Q: The target is a bacterial DUF4442 domain-containing protein.

Target sequence: MALTFKERFKHNLFLWFFGLTKVRMILFCRPKIVDITDEKVVLYIPLNRQTRNHIKSMYIGTMTVGADLVTGLTAMLSIRRSKRKIILIFKDLNATFLKRAEGDTYFTCNDVKKIESAVRKVIASKDRVNINIPIIATVPEKCGTESVAEFNITLSMKEY

Starting binder sequence: HLSEAEAERTFAGFLAEFERRLLDYAANNDISDEAVVRREMRKILIEAAHKHFGPGGNPSYALSALDDYVRDLVAAQ

Computed backbone of the complex, before any changes:
């Protein structure tokens, strides 16, 4: 089920708080959660003076932050639901930049269920579990549904 | 230096006060004019943030999220 605007607002207040206390880069990039479902998580980073490069497209470092955040948020939500102490590490990240991101850039993780399954496997096996998560970046205003960048992130999880 | 537990409790207190004050505002005022609602609800957020987090907070990001909420709230009338 899609988020109501009230739920979306509360999630975005939590991102603000998380930026104040844990990850200051969030305060700089000011991401906004668009949707959280049992299938996907979507957030965007606005294109503005703080996030753009010298030719007024989204800076690739910022796009990397977006991919990191949407993946990390998806994993953190699953780990919190498990009520277990699981450490999350990004083992590697690969990016392909396909088009200039000339607008607000949306980052989508379509693998909520894959991550939930990996969390269950960590708990059951007590072993480290690595999974690869593709993240797509789009600029709907300019490029519709076409990817402007694609990321592959390997999550590594272990219970501690 | 707040511990993680202390920080979470502070945020919960902020959220509870802020949500209560927003609901009170909406219940007792005309919410048809987006500009007026945005101005008044921004005051509430700034006051609550200052009370719970002090003057060192960075409310501009939270205010941007609030502006989106106000737009949707007024449109839902």
């Amino acid at each position: 089920m899609a988020l109501t605007f009230k739920e979306r607002f509360k999630h975005n207040l939590f991102l603000w708080f998380f930026g104040l206390t844990k990850v200051r880069m969030i305060l700089f990039c000011r991401p906004k959660i668009v949707d959280i479902t049992d299938e996907k998580v979507v957030l965007y980073i606005p294109l503005n003076r703080q996030t753009r490069n010298h030719i007024k497209s989204m800076y690739i470092g910022t796009m990397t932050v977006g991919a990191d955040l949407v993946t990390g948020l998806t994993a953190m939500l699953s780990i919190r639901r498990s009520k277990r102490k699981i450490i999350l590490i990004f083992k590697d990240l690969n990016a392909t930049f396909l088009k200039r991101a000339e607008g607000d850039t949306y980052f989508t993780c379509n693998d909520v269920k894959k991550i939930e399954s990996a969390v269950r496997k960590v708990i059951a096996s007590k072993d480290r579990v690595n999974i690869n998560i593709p993240i797509i970046a789009t600029v709907p205003e300019k490029c519709g549904t076409e990817s402007v960048a694609e990321f592959n992130i390997t999550l590594s999880m272990k219970e501690y | 230096h707040l511990s993680e537990a202390e920080a979470e409790r502070t945020f919960a207190g902020f959220l509870a006060e802020f949500e209560r004050r927003l609901l009170d505002y909406a219940a007792n005022n005309d919410i048809s004019d987006e500009a007026v609602v945005r101005r008044e609800m921004r005051k509430i957020l700034i006051e609550a943030a200052h009370k719970h987090f002090g003057p060192g907070g960075n409310p501009s990001y939270a205010l941007s999220a609030l502006d989106d909420y106000v737009r949707d709230l007024v449109a839902a009338q």

A: All structures and binding effects here are computed predictions, not measurements.

Q: The first candidate combines E4D and A65G. Binder Glu4 grazes target Lys22, and Ala65 rests against target Phe9. Would binding be better or worse?

A: Far worse, by prediction, with no reliable placement of the binder. Glycine may cost both a contact and helix stability, but this pair alone cannot assign blame.

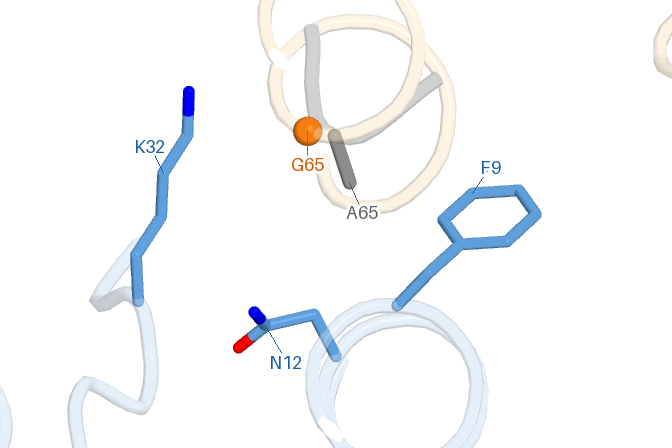
A65G overlaid on the earlier pose near target Phe9, Asn12 and Lys32, with the old side chain gray, the new orange and target residues blue. Only one of the repeated predictions is pictured each time, with dashes for its possible hydrogen bonds; only those that persist from model to model count as bonds in the text.

Q: Binder Leu73 lies against target Phe5. Does L73I damage the interface?

A: Yes, predicted binding suffers badly, and no convincing complex emerges. Isoleucine branches closer to the backbone, which may suit this helical site poorly.

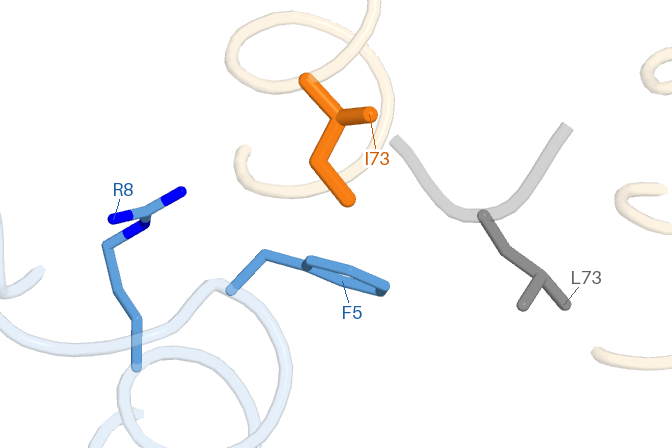
L73I overlaid on the earlier pose, beside target Phe5 and Arg8.

Q: Binder Phe18 touches target Phe9 and Leu13. Binder Tyr61 meets target Leu15, Trp16, Ile26, Leu27, Arg30 and Pro31, hydrogen-bonding to that proline's backbone. With F18Q and Y61V, is binding tighter, looser or the same?

A: Much looser in the model, with the placement uncertain. Valine probably cannot fill tyrosine's broad site, and glutamine puts a polar group against nonpolar ones. Either could be responsible.

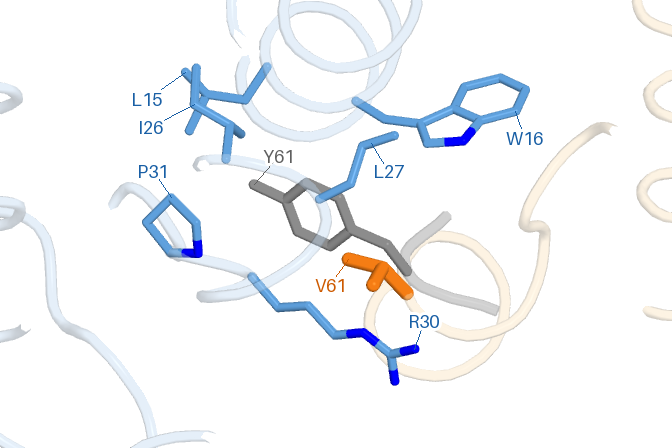
Y61V overlaid on the earlier pose, among target Trp16, Ile26, Leu27, Arg30 and Pro31.

Q: Would A65I, enlarging the alanine beside target Phe9, make a better or worse binder?

A: Far better, as predicted, and it becomes the running best. Ile65 reaches target Phe9, Asn12, Leu13 and Lys32, probably filling space that alanine leaves empty. Binder Leu22 also meets target Phe9, although two hydrogen bonds disappear: binder Asn58 to target Trp16, and binder Ser64's side chain to target Lys32.

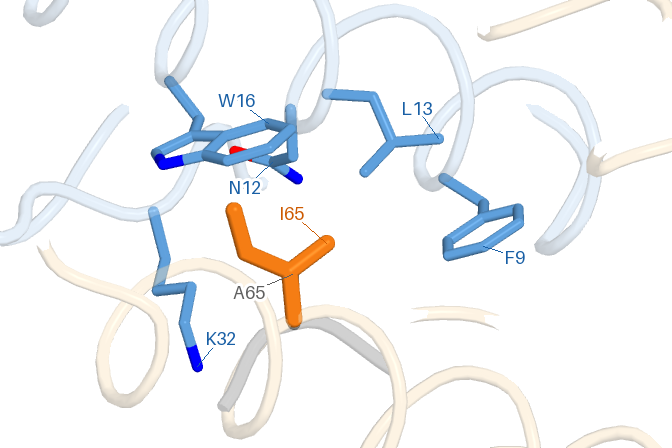
A65I among target Phe9, Asn12, Leu13 and Lys32.

Q: Binder Ala62, in the third helix, sits against target Trp16. Does A62Y hurt?

A: Yes, computed binding falls sharply. The binder adopts a different pose, with Tyr62 against target Lys6 and Phe9. The original arrangement probably lacks room for the ring.

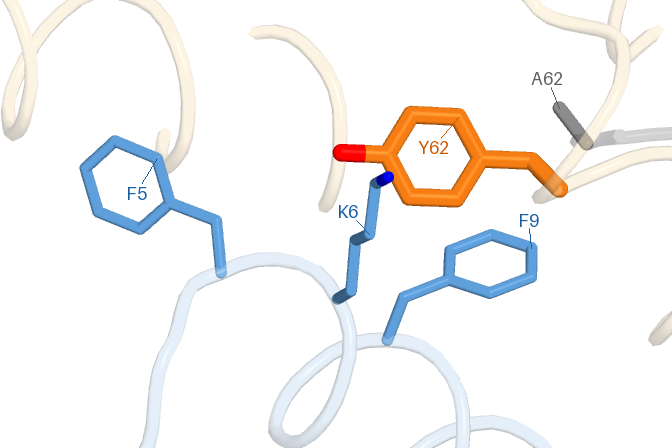
A62Y near target Phe5, Lys6 and Phe9, with the old binder overlaid on the new pose.

Q: What is the verdict on F18L, replacing the first-helix ring that touches target Phe9 and Leu13?

A: Tighter predicted binding, so F18L joins A65I in the running best. Leu18 keeps only target Phe9, while binder Leu15 gains contact with target Lys10. A smaller nonpolar side chain may let the helix settle more comfortably.

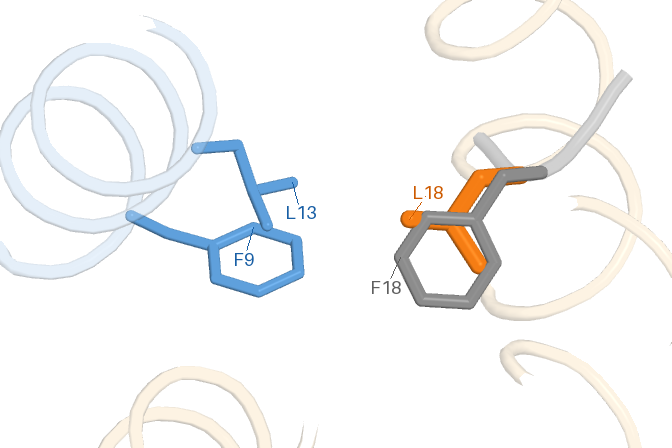
F18L beside target Phe9 and Leu13.

Q: Binder Leu15 now meets target Lys10, and binder Tyr69 leans on target Phe5 and Phe9. Would L15F with Y69I be better or worse?

A: Far worse, with no dependable complex predicted. Losing tyrosine's aromatic contacts or crowding position 15 could explain it, but the effects are not separated.

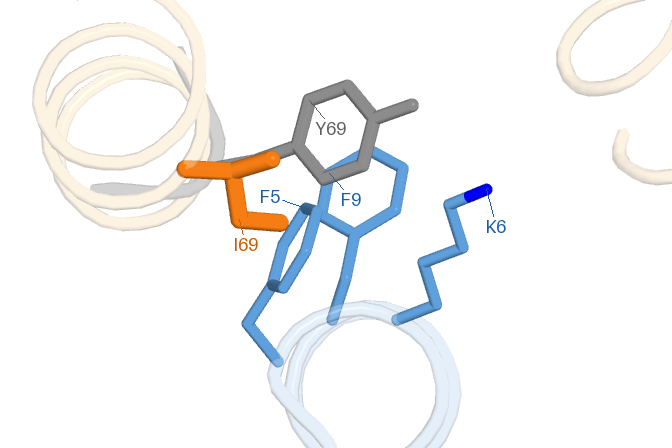
Y69I overlaid on the earlier pose, beside target Phe5, Lys6 and Phe9.

Q: Binder Ile65 nestles among target Phe9, Asn12, Leu13 and Lys32. Does I65K harm the interface?

A: Yes, binding is expected to suffer greatly, and the pose becomes uncertain. Lysine would probably bury a positive charge in a largely nonpolar site, next to target Lys32.

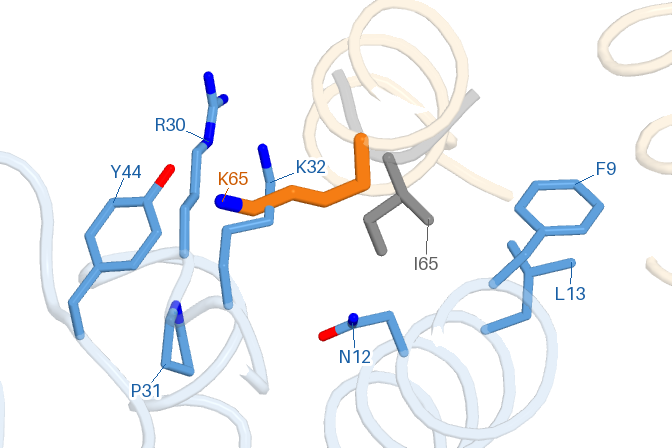
I65K overlaid on the earlier pose, among target Phe9, Asn12, Leu13 and Lys32.

Q: Binder Ala49, in the second helix, just brushes target Trp16. Is A49V tighter, looser or the same?

A: About the same, by prediction. Val49 makes fuller contact with that tryptophan, and binder Phe53 reaches target Leu20. The added contacts bring no clear benefit, so alanine stays.

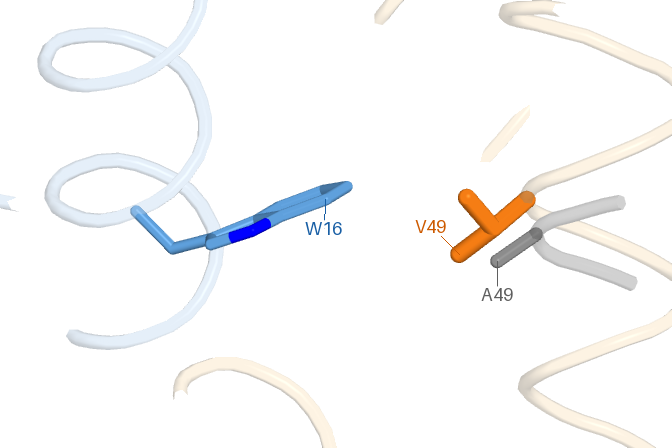
A49V beside target Trp16.

Q: Binder Glu4 has no consistent target contact in the running best. Would E4D alone be better or worse?

A: Neither, in the model, so it is not kept. Asp4 forms a salt bridge with target Lys22, perhaps too exposed to matter. This points to A65G as the problem in the first candidate, although the background differs.

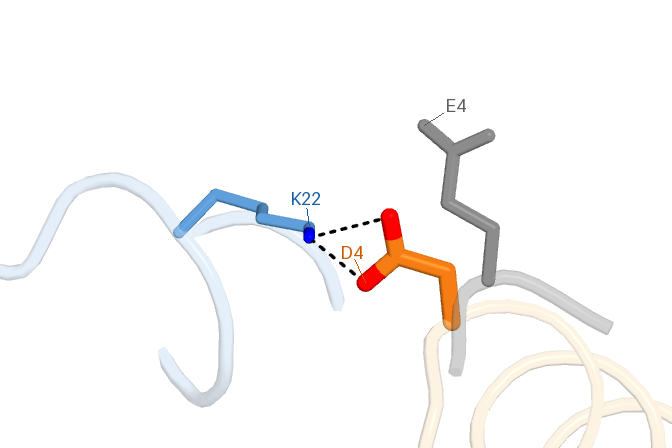
E4D beside target Lys22.

Q: Binder Leu66 touches target Phe9. Does L66V do damage?

A: No, predicted binding holds. Val66 still reaches that ring, suggesting a smaller nonpolar group suffices. The running best keeps leucine.

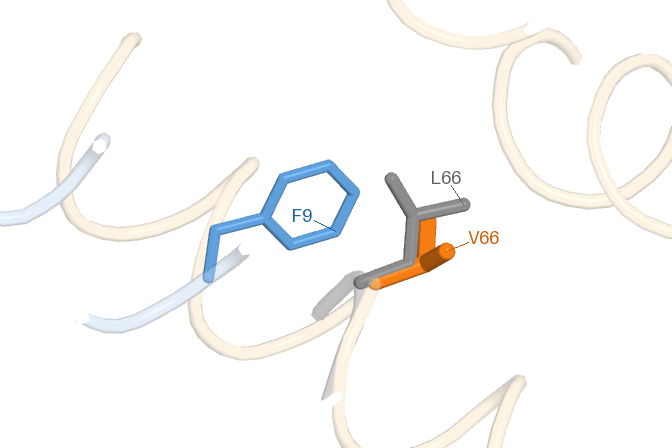
L66V beside target Phe9.

Q: What is the verdict on A49D, placing a charge where alanine skims target Trp16?

A: Much the same computed binding, and it is not carried forward. Asp49 also just skims the ring, while binder Phe53 and Asn58 reach target Leu20 and Leu27, respectively. Tolerance of both valine and aspartate suggests a peripheral position.

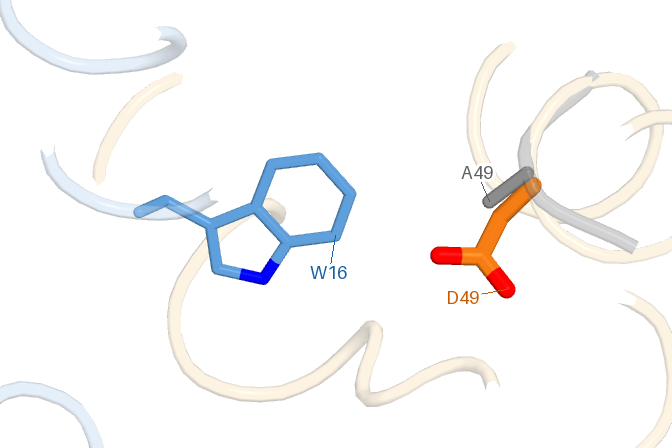
A49D beside target Trp16.

Q: Binder Leu15 contacts target Lys10, and binder Ile65 contacts target Phe9, Asn12, Leu13 and Lys32. Would L15M with I65L bind better or worse?

A: Neither, as modelled, so the running best stands. Leu65 loses target Phe9, while Met15 spans target Phe9, Lys10 and Leu13. Binder Tyr69 gains target Lys6, and binder Glu19 loses its salt bridge to target Lys10. Gains and losses may cancel.

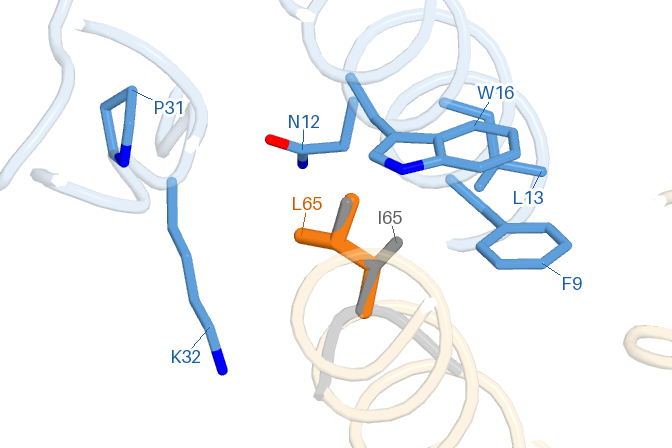
I65L among target Phe9, Asn12, Leu13 and Lys32.

Q: Binder Glu19 lies along target Lys10 and forms that salt bridge, while binder Leu66 meets target Phe9. Do E19L and L66Y together damage the interface?

A: Yes, severely, and the prediction offers no trustworthy pose. Leucine cannot pair with the charge, and tyrosine may be too bulky. The previous candidate loses the bridge without an overall penalty, which hints at crowding, but neither substitution is isolated.

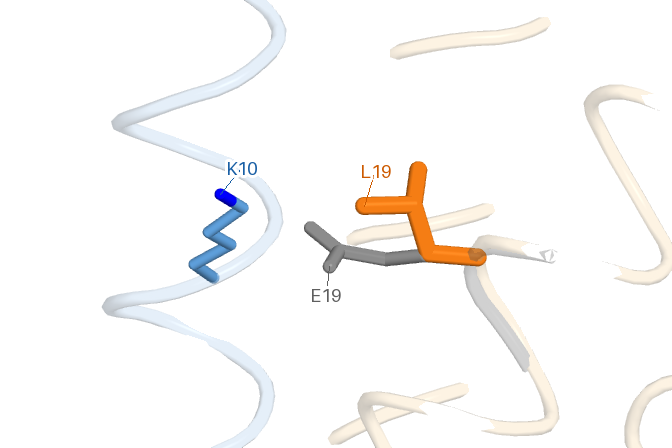
E19L overlaid on the earlier pose, beside target Lys10.

Q: Binder Leu23, in the first helix, and Gly57, in a loop, make no lasting target contact. Are L23D and G57V together tighter, looser or the same?

A: Tighter, by prediction, and both enter the running best. Val57 rests on target Leu20, Asp23 lightly touches target Lys6, and binder Tyr69 also gains that lysine. Added nonpolar contact or charge attraction could help, so neither substitution gets sole credit.

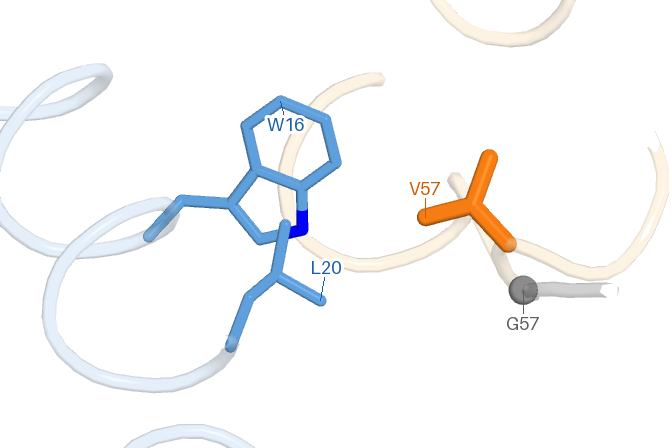
G57V near target Trp16 and Leu20.

Q: Binder Glu4 still lacks a steady partner on the target. Would E4P be better or worse?

A: Neither, in the prediction, so glutamate stays. Pro4 finds no steady partner either, and proline is probably tolerated so near the start of a helix.

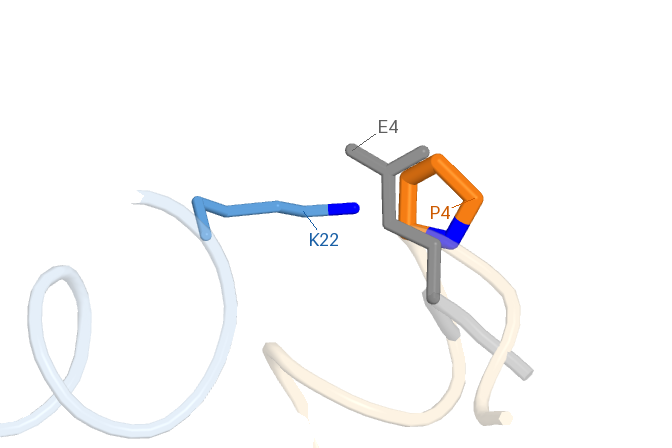
E4P near target Lys22.

Q: Does L15E, replacing the leucine against target Lys10, harm binding?

A: No, binding is expected to hold, without improving. Glu15 only grazes that lysine, and binder Glu4 gains a salt bridge to target Lys22. Binder Glu19, Phe53 and Ile65 lose packing against target Lys10, Phe17 and Leu13, respectively. The contacts do not clearly explain why this costs so little.

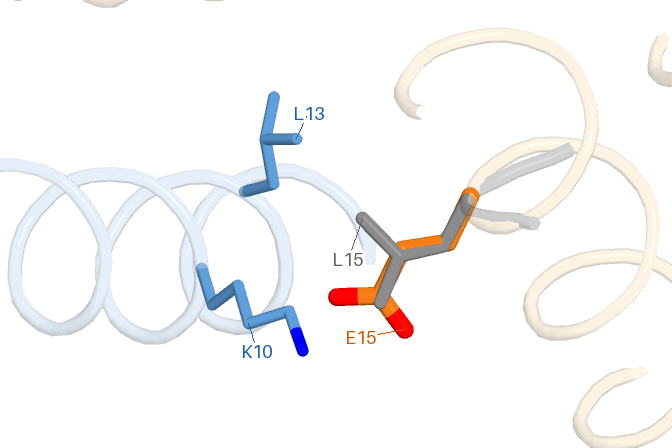
L15E near target Lys10 and Leu13.

Q: Which design is best overall?

A: The one carrying F18L, L23D, G57V and A65I. It has a confidently modelled interface and is predicted to bind far better than the start.

Its sequence: HLSEAEAERTFAGFLAELERRLDDYAANNDISDEAVVRREMRKILIEAAHKHFGPGVNPSYALSILDDYVRDLVAAQ

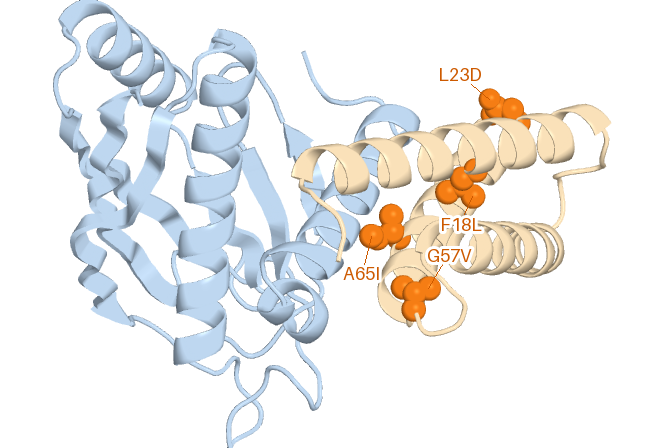
The whole final complex, with the target pale blue, the binder pale orange and side chains that differ from the start as orange spheres.

Q: What does this target want from a binder?

A: The predictions favor well-fitted nonpolar cover for the target's helical face of Phe5, Phe9, Leu13, Trp16 and Phe17. On the binder, that means a sizeable aliphatic residue such as isoleucine at 65, leucine over phenylalanine at 18, leucine over isoleucine at 73, small alanine at 62, and leucine or valine at 66. Paired substitutions give less direct support to Tyr61, Tyr69, and Val57 with Asp23.

Binder Phe11, Phe14 and Phe53 add aromatic contacts, while Asp68 and Asp72 pair with target Lys32 and Arg8, though no candidate varies them. Binder positions 4, 15 and 49 tolerate some change.

The predictions argue against lysine and probably glycine at 65, and against a bulky ring at 62 and possibly 66.